# Tuning a nanobody against a PqqD family protein

The starting design is a 118-residue nanobody that sits against a mostly helical patch of a PqqD family protein from Bacillota. Every structure and binding effect here is computed, not measured.

Target sequence: MEKQAQDTKHNFALYVPEIKQENWEEKDGKVIIHIKVTDPVKKFLAWMVKRTPETKLELDERCSTVWKYIDGKRTVYDIAKLMAETYKENVDGELYRLVTYLKYISKRGWIRFKEYDKEVEI

Starting nanobody: QWQLVESGGGLVQAGGSLRLSCTASGFTGTILAMGWYRQTAGNEREWVAFINSDGSTKYADSVKGRFTISRDNAKNTVYLQMNSLKPEDTAVYYCATLAVRGRLSNSWGQGTPVTVSS

Modelled complex:
């Protein structure tokens, strides 16, 4: 067991993310998130061309890989280890960027964390 | 497409200073975080410094007190001020970023070599 995971009871790395956003797809190895449009002008424009009023956000290759590792069972630290193995980088470097990314997509409402309902700073 | 453009590397004598820059060229979105890494031949890439969107910073123990990371949001640029350079700081330095505009990207630059001579 990694020392960092053992040393803190409130370590964000021990939390387990799970996908909350169900409207997404994989295309050419990349994840595309479908975001509901709320802007009245954009809704009207979509209606005029007979399209669903939604915006798409593509995750690049690295961000998509993280998304696909989120299975509701892996901790943040488990995902960091997989990312470090995949990209031949050390875990500490992956952990900081991973935490920033996960906090961003959590703030967007796309993921949630099991057994955690407070922000934890790393 | 936008890209990370690193500059400021070169040859410097021990005890000297360099300032590395990394600009997200052509980017018109939000940069969530930026960091610097370095790599020597035959070794894995080592994390050096990290700066979050709120301006908070973290440093590897080997560079604390000597290196300073900063960002200029208006220019989409991150800097690494490297002071009191040592021969063991010799490496290729890579910029990394987490950014969003139409796409959420976690990218690396091409690297800029730094050589510190005795």
């Amino acid at each position: 067991m990694e020392k960092q995971a053992q040393d803190t009871k409130h370590n964000f790395a021990l939390y387990v993310p799970e996908i909350k956003q169900e409207n997404w797809e994989e295309k050419d190895g990349k994840v595309i998130i479908h975001i509901k449009v709320t802007d009245p002008v954009k809704k009207f424009l979509a209606w005029m061309v007979k399209r669903t009023p939604e915006t798409k956000l593509e995750l690049d290759e690295r961000c998509s890989t993280v998304w696909k590792y989120i299975d509701g069972k892996r901790t943040v630290y488990d995902i960091a280890k997989l990312m470090a193995e995949t990209y031949k980088e050390n875990v500490d470097g992956e952990l900081y960027r991973l935490v920033t990314y996960l906090k961003y997509i959590s703030k967007r409402g796309w993921i949630r964390f099991k057994e955690y309902d407070k922000e934890v700073e790393i | 497409q936008w890209q990370l453009v690193e500059s400021g590397g070169g040859l410097v004598q021990a005890g000297g200073s360099l300032r590395l820059s990394c600009t997200a060229s052509g980017f018109t979105g939000t940069i969530l975080a930026m960091g610097w890494y370095r790599q020597t031949a035959g070794n894995e890439r080592e994390w050096v410094a990290f700066i979050n969107s709120d301006g908070s910073t973290k440093y590897a123990d080997s560079v604390k007190g000597r290196f300073t990371i900063s960002r200029d949001n208006a220019k989409n640029t991150v800097y690494l001020q490297m002071n009191s350079l040592k021969p063991e700081d010799t490496a290729v330095y890579y910029c990394a970023t987490l950014a969003v505009r139409g796409r959420l990207s976690n990218s690396w630059g091409q690297g800029t070599p730094v050589t510190v001579s005795s």

Numbering is sequential along each chain, with no antibody scheme. The binder's CDR1, CDR2 and framework cover the target helix that includes Gly93, Tyr96, Arg97, Thr100 and Tyr104. Its CDR3 loop touches that helix too, and runs alongside target Glu58 to Asp60. Each candidate is compared with the baseline, the best design so far.

1. The first candidate changes binder lysine 58, which rests against target Tyr96, to isoleucine. In the prediction, this appears to compromise binding. No reliable pose emerges, but a branched side chain may fit the aromatic ring less well than flexible lysine.

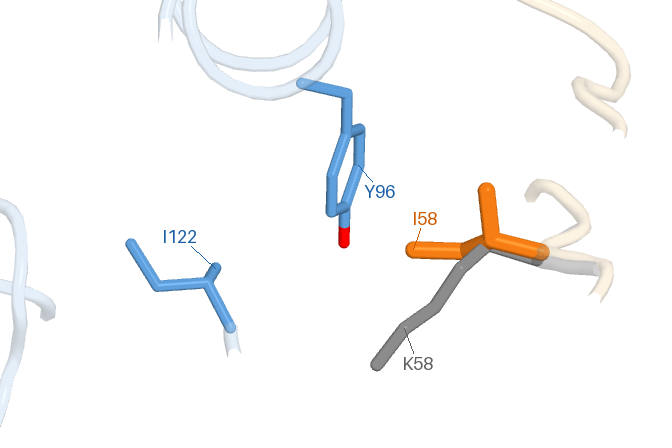
Lysine 58 to isoleucine, overlaid on the baseline pose, with the old side chain gray, the new one orange, and target Tyr96 and Ile122 blue. Only one of the repeated predictions is pictured each time, with dashes for its possible hydrogen bonds; the text follows the consensus of the predictions, so the two can differ.

2. Next come leucine 98 to lysine, leucine 104 to isoleucine and serine 105 to aspartate. Leu98 touches target Thr100 and Tyr101, and Ser105 touches target Asp60. Leu104 nestles among target Leu59, Cys63, Tyr101 and Tyr104, making backbone hydrogen bonds to Glu58 and Asp60. Together, the mutations are predicted to weaken the interaction. The pose is uncertain, and no single change can be blamed.

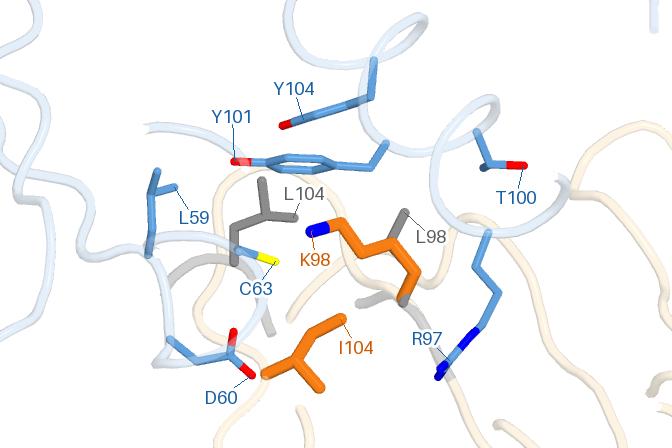
Leucine 104 to isoleucine and leucine 98 to lysine, overlaid near target Leu59, Thr100, Tyr101 and Tyr104.

3. Leucine 98 to serine shortens the side chain lying against target Thr100 and Tyr101. The nanobody is now expected to bind less readily. Its placement is unclear, but losing a nonpolar contact is a plausible cause.

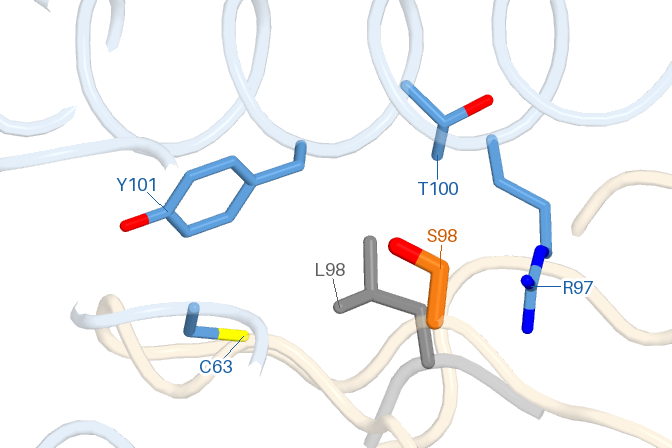
Leucine 98 to serine, overlaid near target Thr100 and Tyr101.

4. Leucine 98 to proline and leucine 104 to serine replace both binder leucines that meet target Tyr101. As modelled, the pair appears to impair binding. Without a dependable pose, lost hydrophobic packing and a backbone constrained by proline both remain possible reasons.

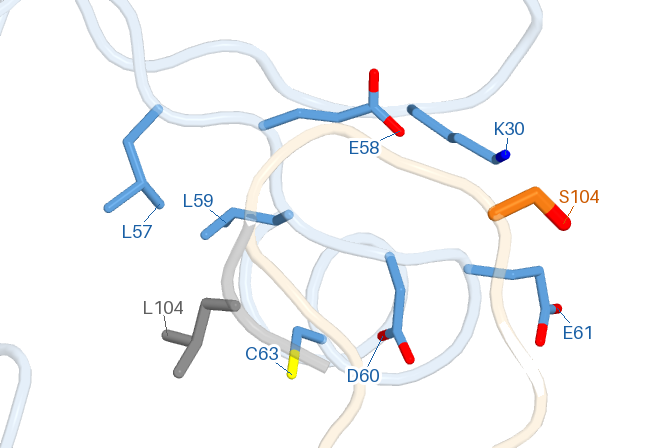
Leucine 104 to serine, overlaid near target Glu58, Leu59 and Asp60.

5. Glycine 102 to asparagine comes with asparagine 106 to isoleucine. Gly102 grazes target Lys56, Leu57 and Glu58, while Asn106 leans on target Arg62 and hydrogen-bonds to Asp60 and Arg97. The thing to know about this pair is that it strengthens the predicted interaction, so it becomes the baseline. Asn102 stays peripheral. Ile106 keeps the backbone bond to Asp60 and lies against both arginines, while some packing elsewhere is lost, including binder Leu104 against target Cys63. Either mutation could be responsible for the gain.

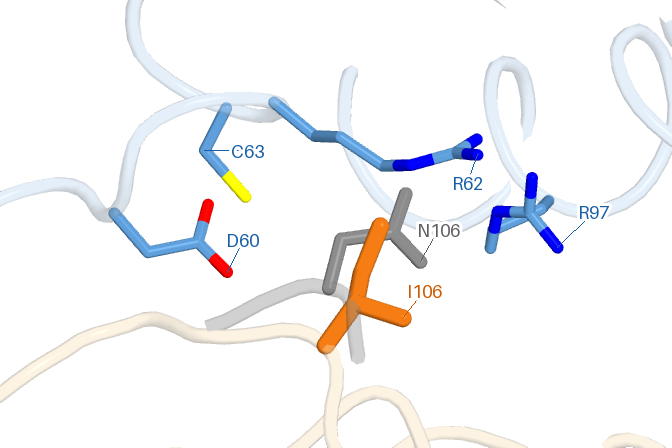
Asparagine 106 to isoleucine, with target Asp60, Arg62, Cys63 and Arg97.

6. Leucine 104 to alanine trims the side chain held among target Leu59, Tyr101 and Tyr104. The nanobody is now predicted to bind far less readily. No pose is trustworthy, but a methyl group probably leaves this hydrophobic pocket underfilled.

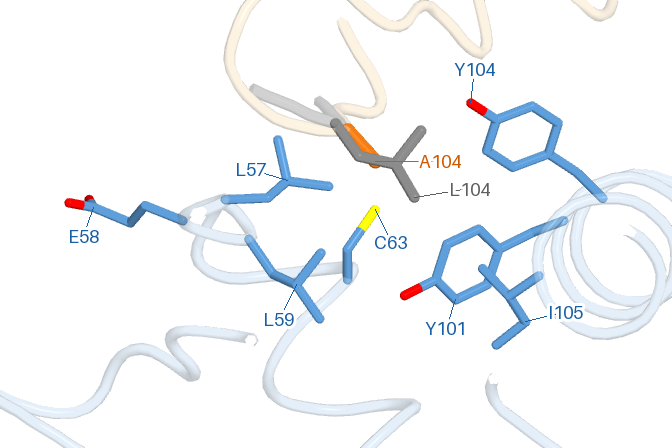
Leucine 104 to alanine, with target Leu59, Tyr101 and Tyr104.

7. This candidate pairs lysine 58 to leucine with arginine 103 to asparagine. Lys58 contacts target Tyr96, and Arg103 forms a salt bridge with target Glu58, close to the target's positive Lys30. By computation, binding appears severely compromised. The pose is unresolved. Neutral asparagine cannot keep the salt bridge, though its effect is not isolated here.

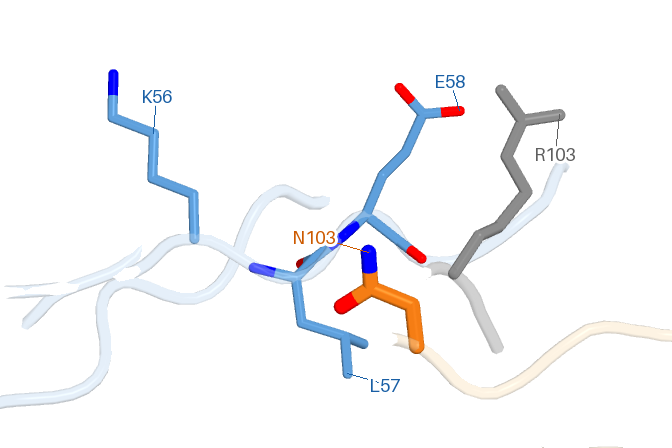
Arginine 103 to asparagine, overlaid near target Lys56, Leu57 and Glu58.

8. Lysine 58 to leucine now comes alone, at the contact with target Tyr96. It greatly weakens the modelled interaction. Again there is no settled pose, but the leucine and isoleucine results suggest that hydrophobicity cannot replace lysine's reach or charge.

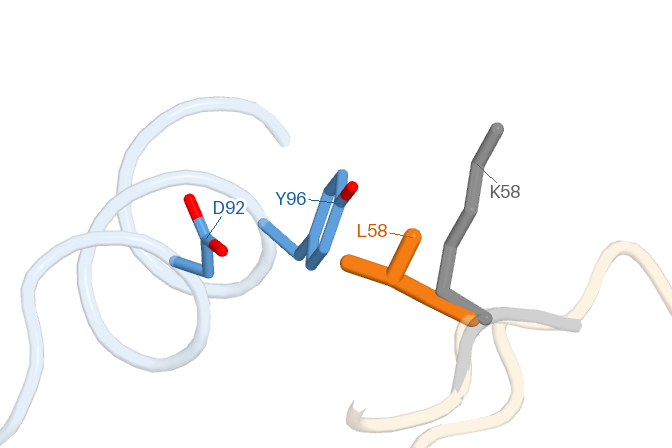
Lysine 58 to leucine, overlaid near target Asp92 and Tyr96.

9. Leucine 104 to phenylalanine puts a ring where leucine meets target Leu59, Tyr101 and Tyr104. The nanobody is expected to bind much less readily. Its position is uncertain, but with both smaller and larger residues disfavored, the pocket seems to select for shape.

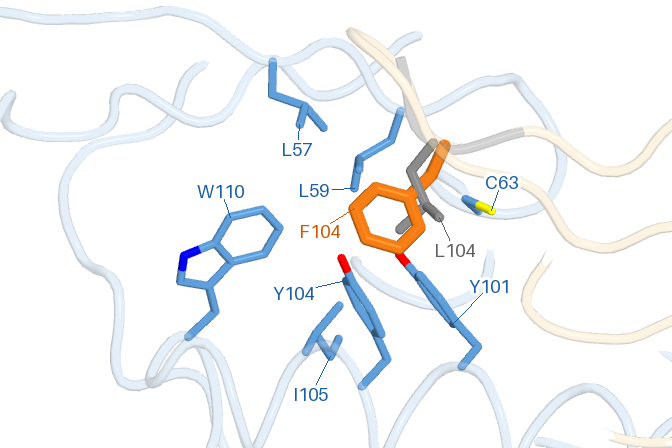
Leucine 104 to phenylalanine, with target Leu59, Tyr101, Tyr104 and Trp110.

10. Arginine 103 to threonine swaps out the salt-bridge partner of target Glu58. In the model, this appears to damage binding badly. Thr103 sits against target Glu58 and Asp60, binder Val100 gains contact with target Leu57, and binder Asn102 adds a backbone hydrogen bond to Glu58. These apparently cannot make up for the lost charge pair.

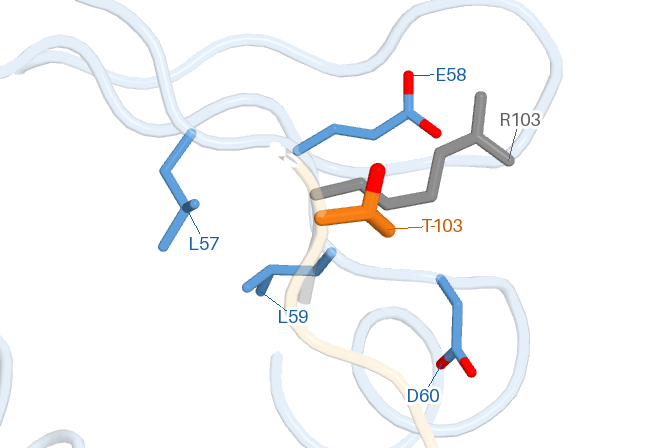
Arginine 103 to threonine, with target Leu57, Glu58 and Asp60.

11. Leucine 104 to proline alters the residue whose backbone pairs with target Glu58 and Asp60. The computed interaction is far weaker. No convincing pose results. Proline lacks a backbone NH, so it probably disrupts that pairing as well as the fit in the pocket.

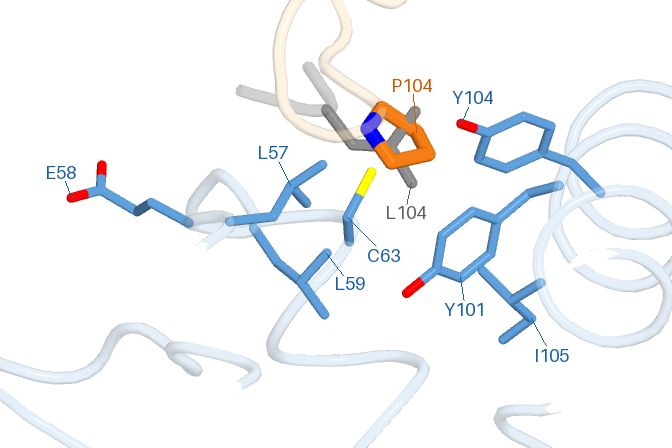
Leucine 104 to proline, overlaid near target Glu58, Leu59, Tyr101 and Tyr104.

12. Arginine 101 to glycine removes a binder side chain with no lasting target contact. The nanobody is now predicted to bind more readily, and this becomes the baseline. Gly101 only brushes target Leu57, so the contacts do not explain the gain. Added loop flexibility or reduced positive charge might contribute.

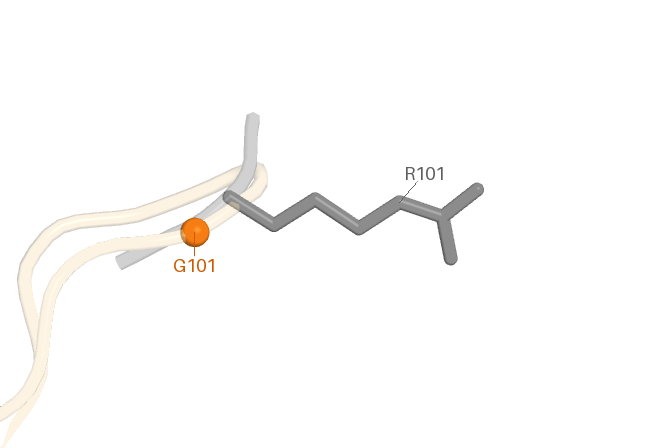
Arginine 101 to glycine, with no target residue close enough to draw.

13. Valine 100 to lysine accompanies arginine 103 to lysine. In this baseline, Val100 rests on target Tyr104, while Arg103 bridges to target Glu58 and touches Asp60. According to the prediction, binding suffers heavily. There is no reliable pose. A charge may be unwelcome beside Tyr104, or lysine may not reproduce arginine's geometry.

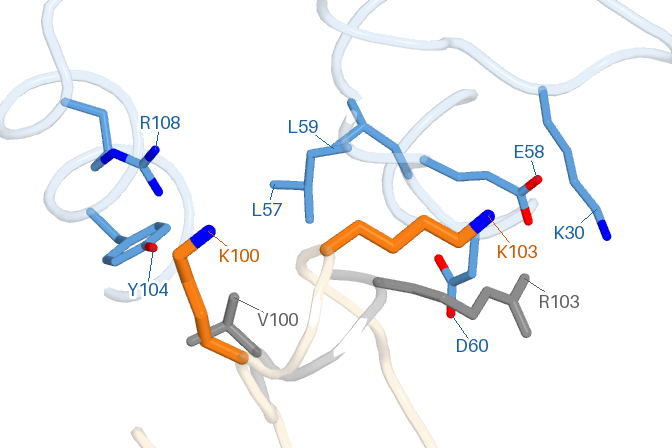
Arginine 103 to lysine and valine 100 to lysine, overlaid near target Lys30, Glu58, Tyr104 and Arg108.

14. This candidate combines threonine 97 to alanine, isoleucine 106 to asparagine and serine 107 to isoleucine. Of the old residues, only Ile106 steadily touches the target, at Asp60, Arg62, Cys63 and Arg97. The combination strengthens the modelled interaction and is carried forward. Asn106 regains its hydrogen bond to target Arg97, Ile107 skims target Asp60, and Ala97 has no consistent partner. That bond may help, but candidate 5 improved while losing it, so the credit stays with the group.

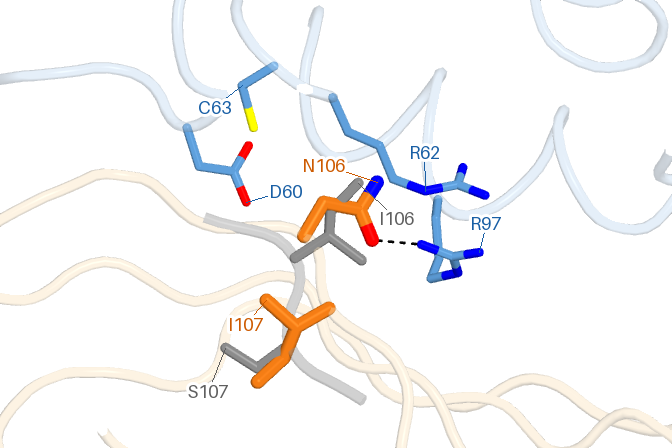
Isoleucine 106 to asparagine and serine 107 to isoleucine, with target Asp60, Arg62 and Arg97.

15. Serine 105 to phenylalanine enlarges a residue that lies against target Asp60. The nanobody is now expected to bind less readily. Phe105 makes only glancing contact with target Asp60 and Cys63, suggesting that a small polar group better suits this acidic spot.

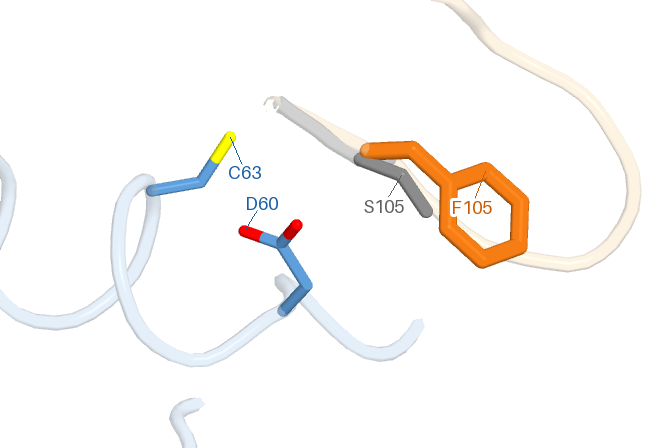
Serine 105 to phenylalanine, with target Asp60 and Cys63.

16. Here the mutations are alanine 97 to threonine, asparagine 106 to serine and isoleucine 107 to serine. Asn106 engages target Asp60, Arg62 and Arg97, while the other two make little or no contact. As computed, the set appears to compromise binding. Ser106 keeps asparagine's contacts, but binder Tyr37 loses its hydrogen bond to target Arg97, and binder Trp108 trades contact with target Arg62 for Arg97. The cost may therefore be indirect.

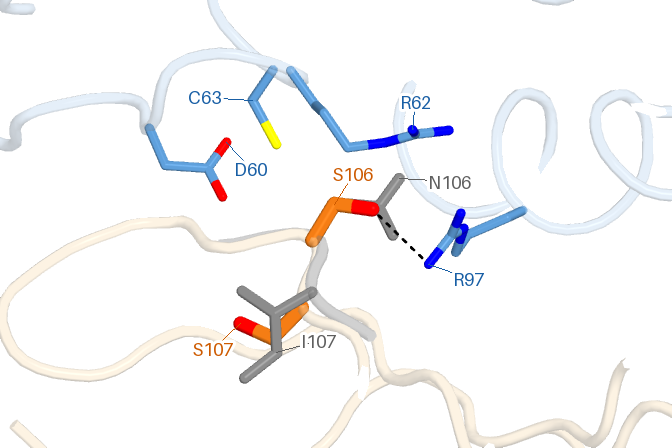
Asparagine 106 to serine and isoleucine 107 to serine, with target Asp60, Arg62 and Arg97.

17. Lysine 58 to leucine, arginine 103 to threonine and serine 105 to aspartate change the partners of target Tyr96, Glu58 and Asp60, respectively. Together they sharply weaken the predicted interaction. The pose is undetermined. The first two mutations are each costly alone, and aspartate may add repulsion from Asp60.

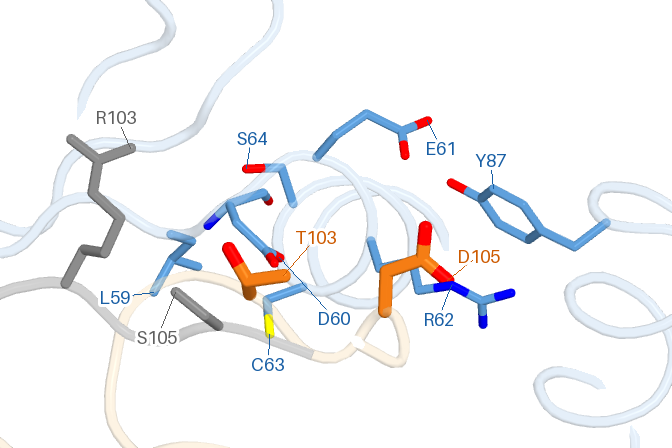
Arginine 103 to threonine and serine 105 to aspartate, overlaid near target Leu59, Asp60 and Arg62.

The best design is candidate 14, predicted to bind far better than the start. It carries threonine 97 to alanine, arginine 101 to glycine, glycine 102 to asparagine and serine 107 to isoleucine, with position 106 back at asparagine.

Final nanobody: QWQLVESGGGLVQAGGSLRLSCTASGFTGTILAMGWYRQTAGNEREWVAFINSDGSTKYADSVKGRFTISRDNAKNTVYLQMNSLKPEDTAVYYCAALAVGNRLSNIWGQGTPVTVSS

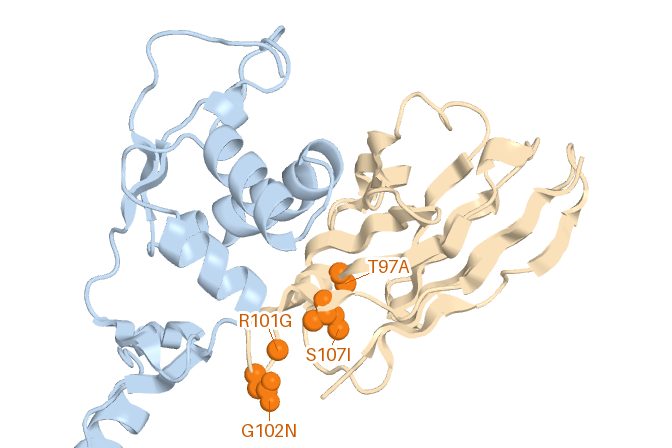
The final complex, with the target pale blue, the binder pale orange, and side chains that differ from the start as orange spheres.

The predictions favor a binder that keeps its central contacts and varies the CDR3 residues around them. Binder Leu32, Ala33, Tyr37, Trp47, Phe50, Ala96 and Trp108 cover the helical patch, though no substitutions test them. Position 106 bonds through its backbone to target Asp60 as asparagine, isoleucine or serine, and the best design uses asparagine.

The clearest preferences are leucine at 104 for the pocket of target Leu59, Tyr101 and Tyr104, arginine at 103 for target Glu58, and lysine at 58 against target Tyr96. The predictions also favor nonpolar leucine at 98, small polar serine at 105 and, less certainly, valine at 100. They argue against resizing Leu104 or making it proline, neutralizing Arg103, putting a branched hydrophobic residue at 58, making 98 small and polar, or adding a bulky ring at 105.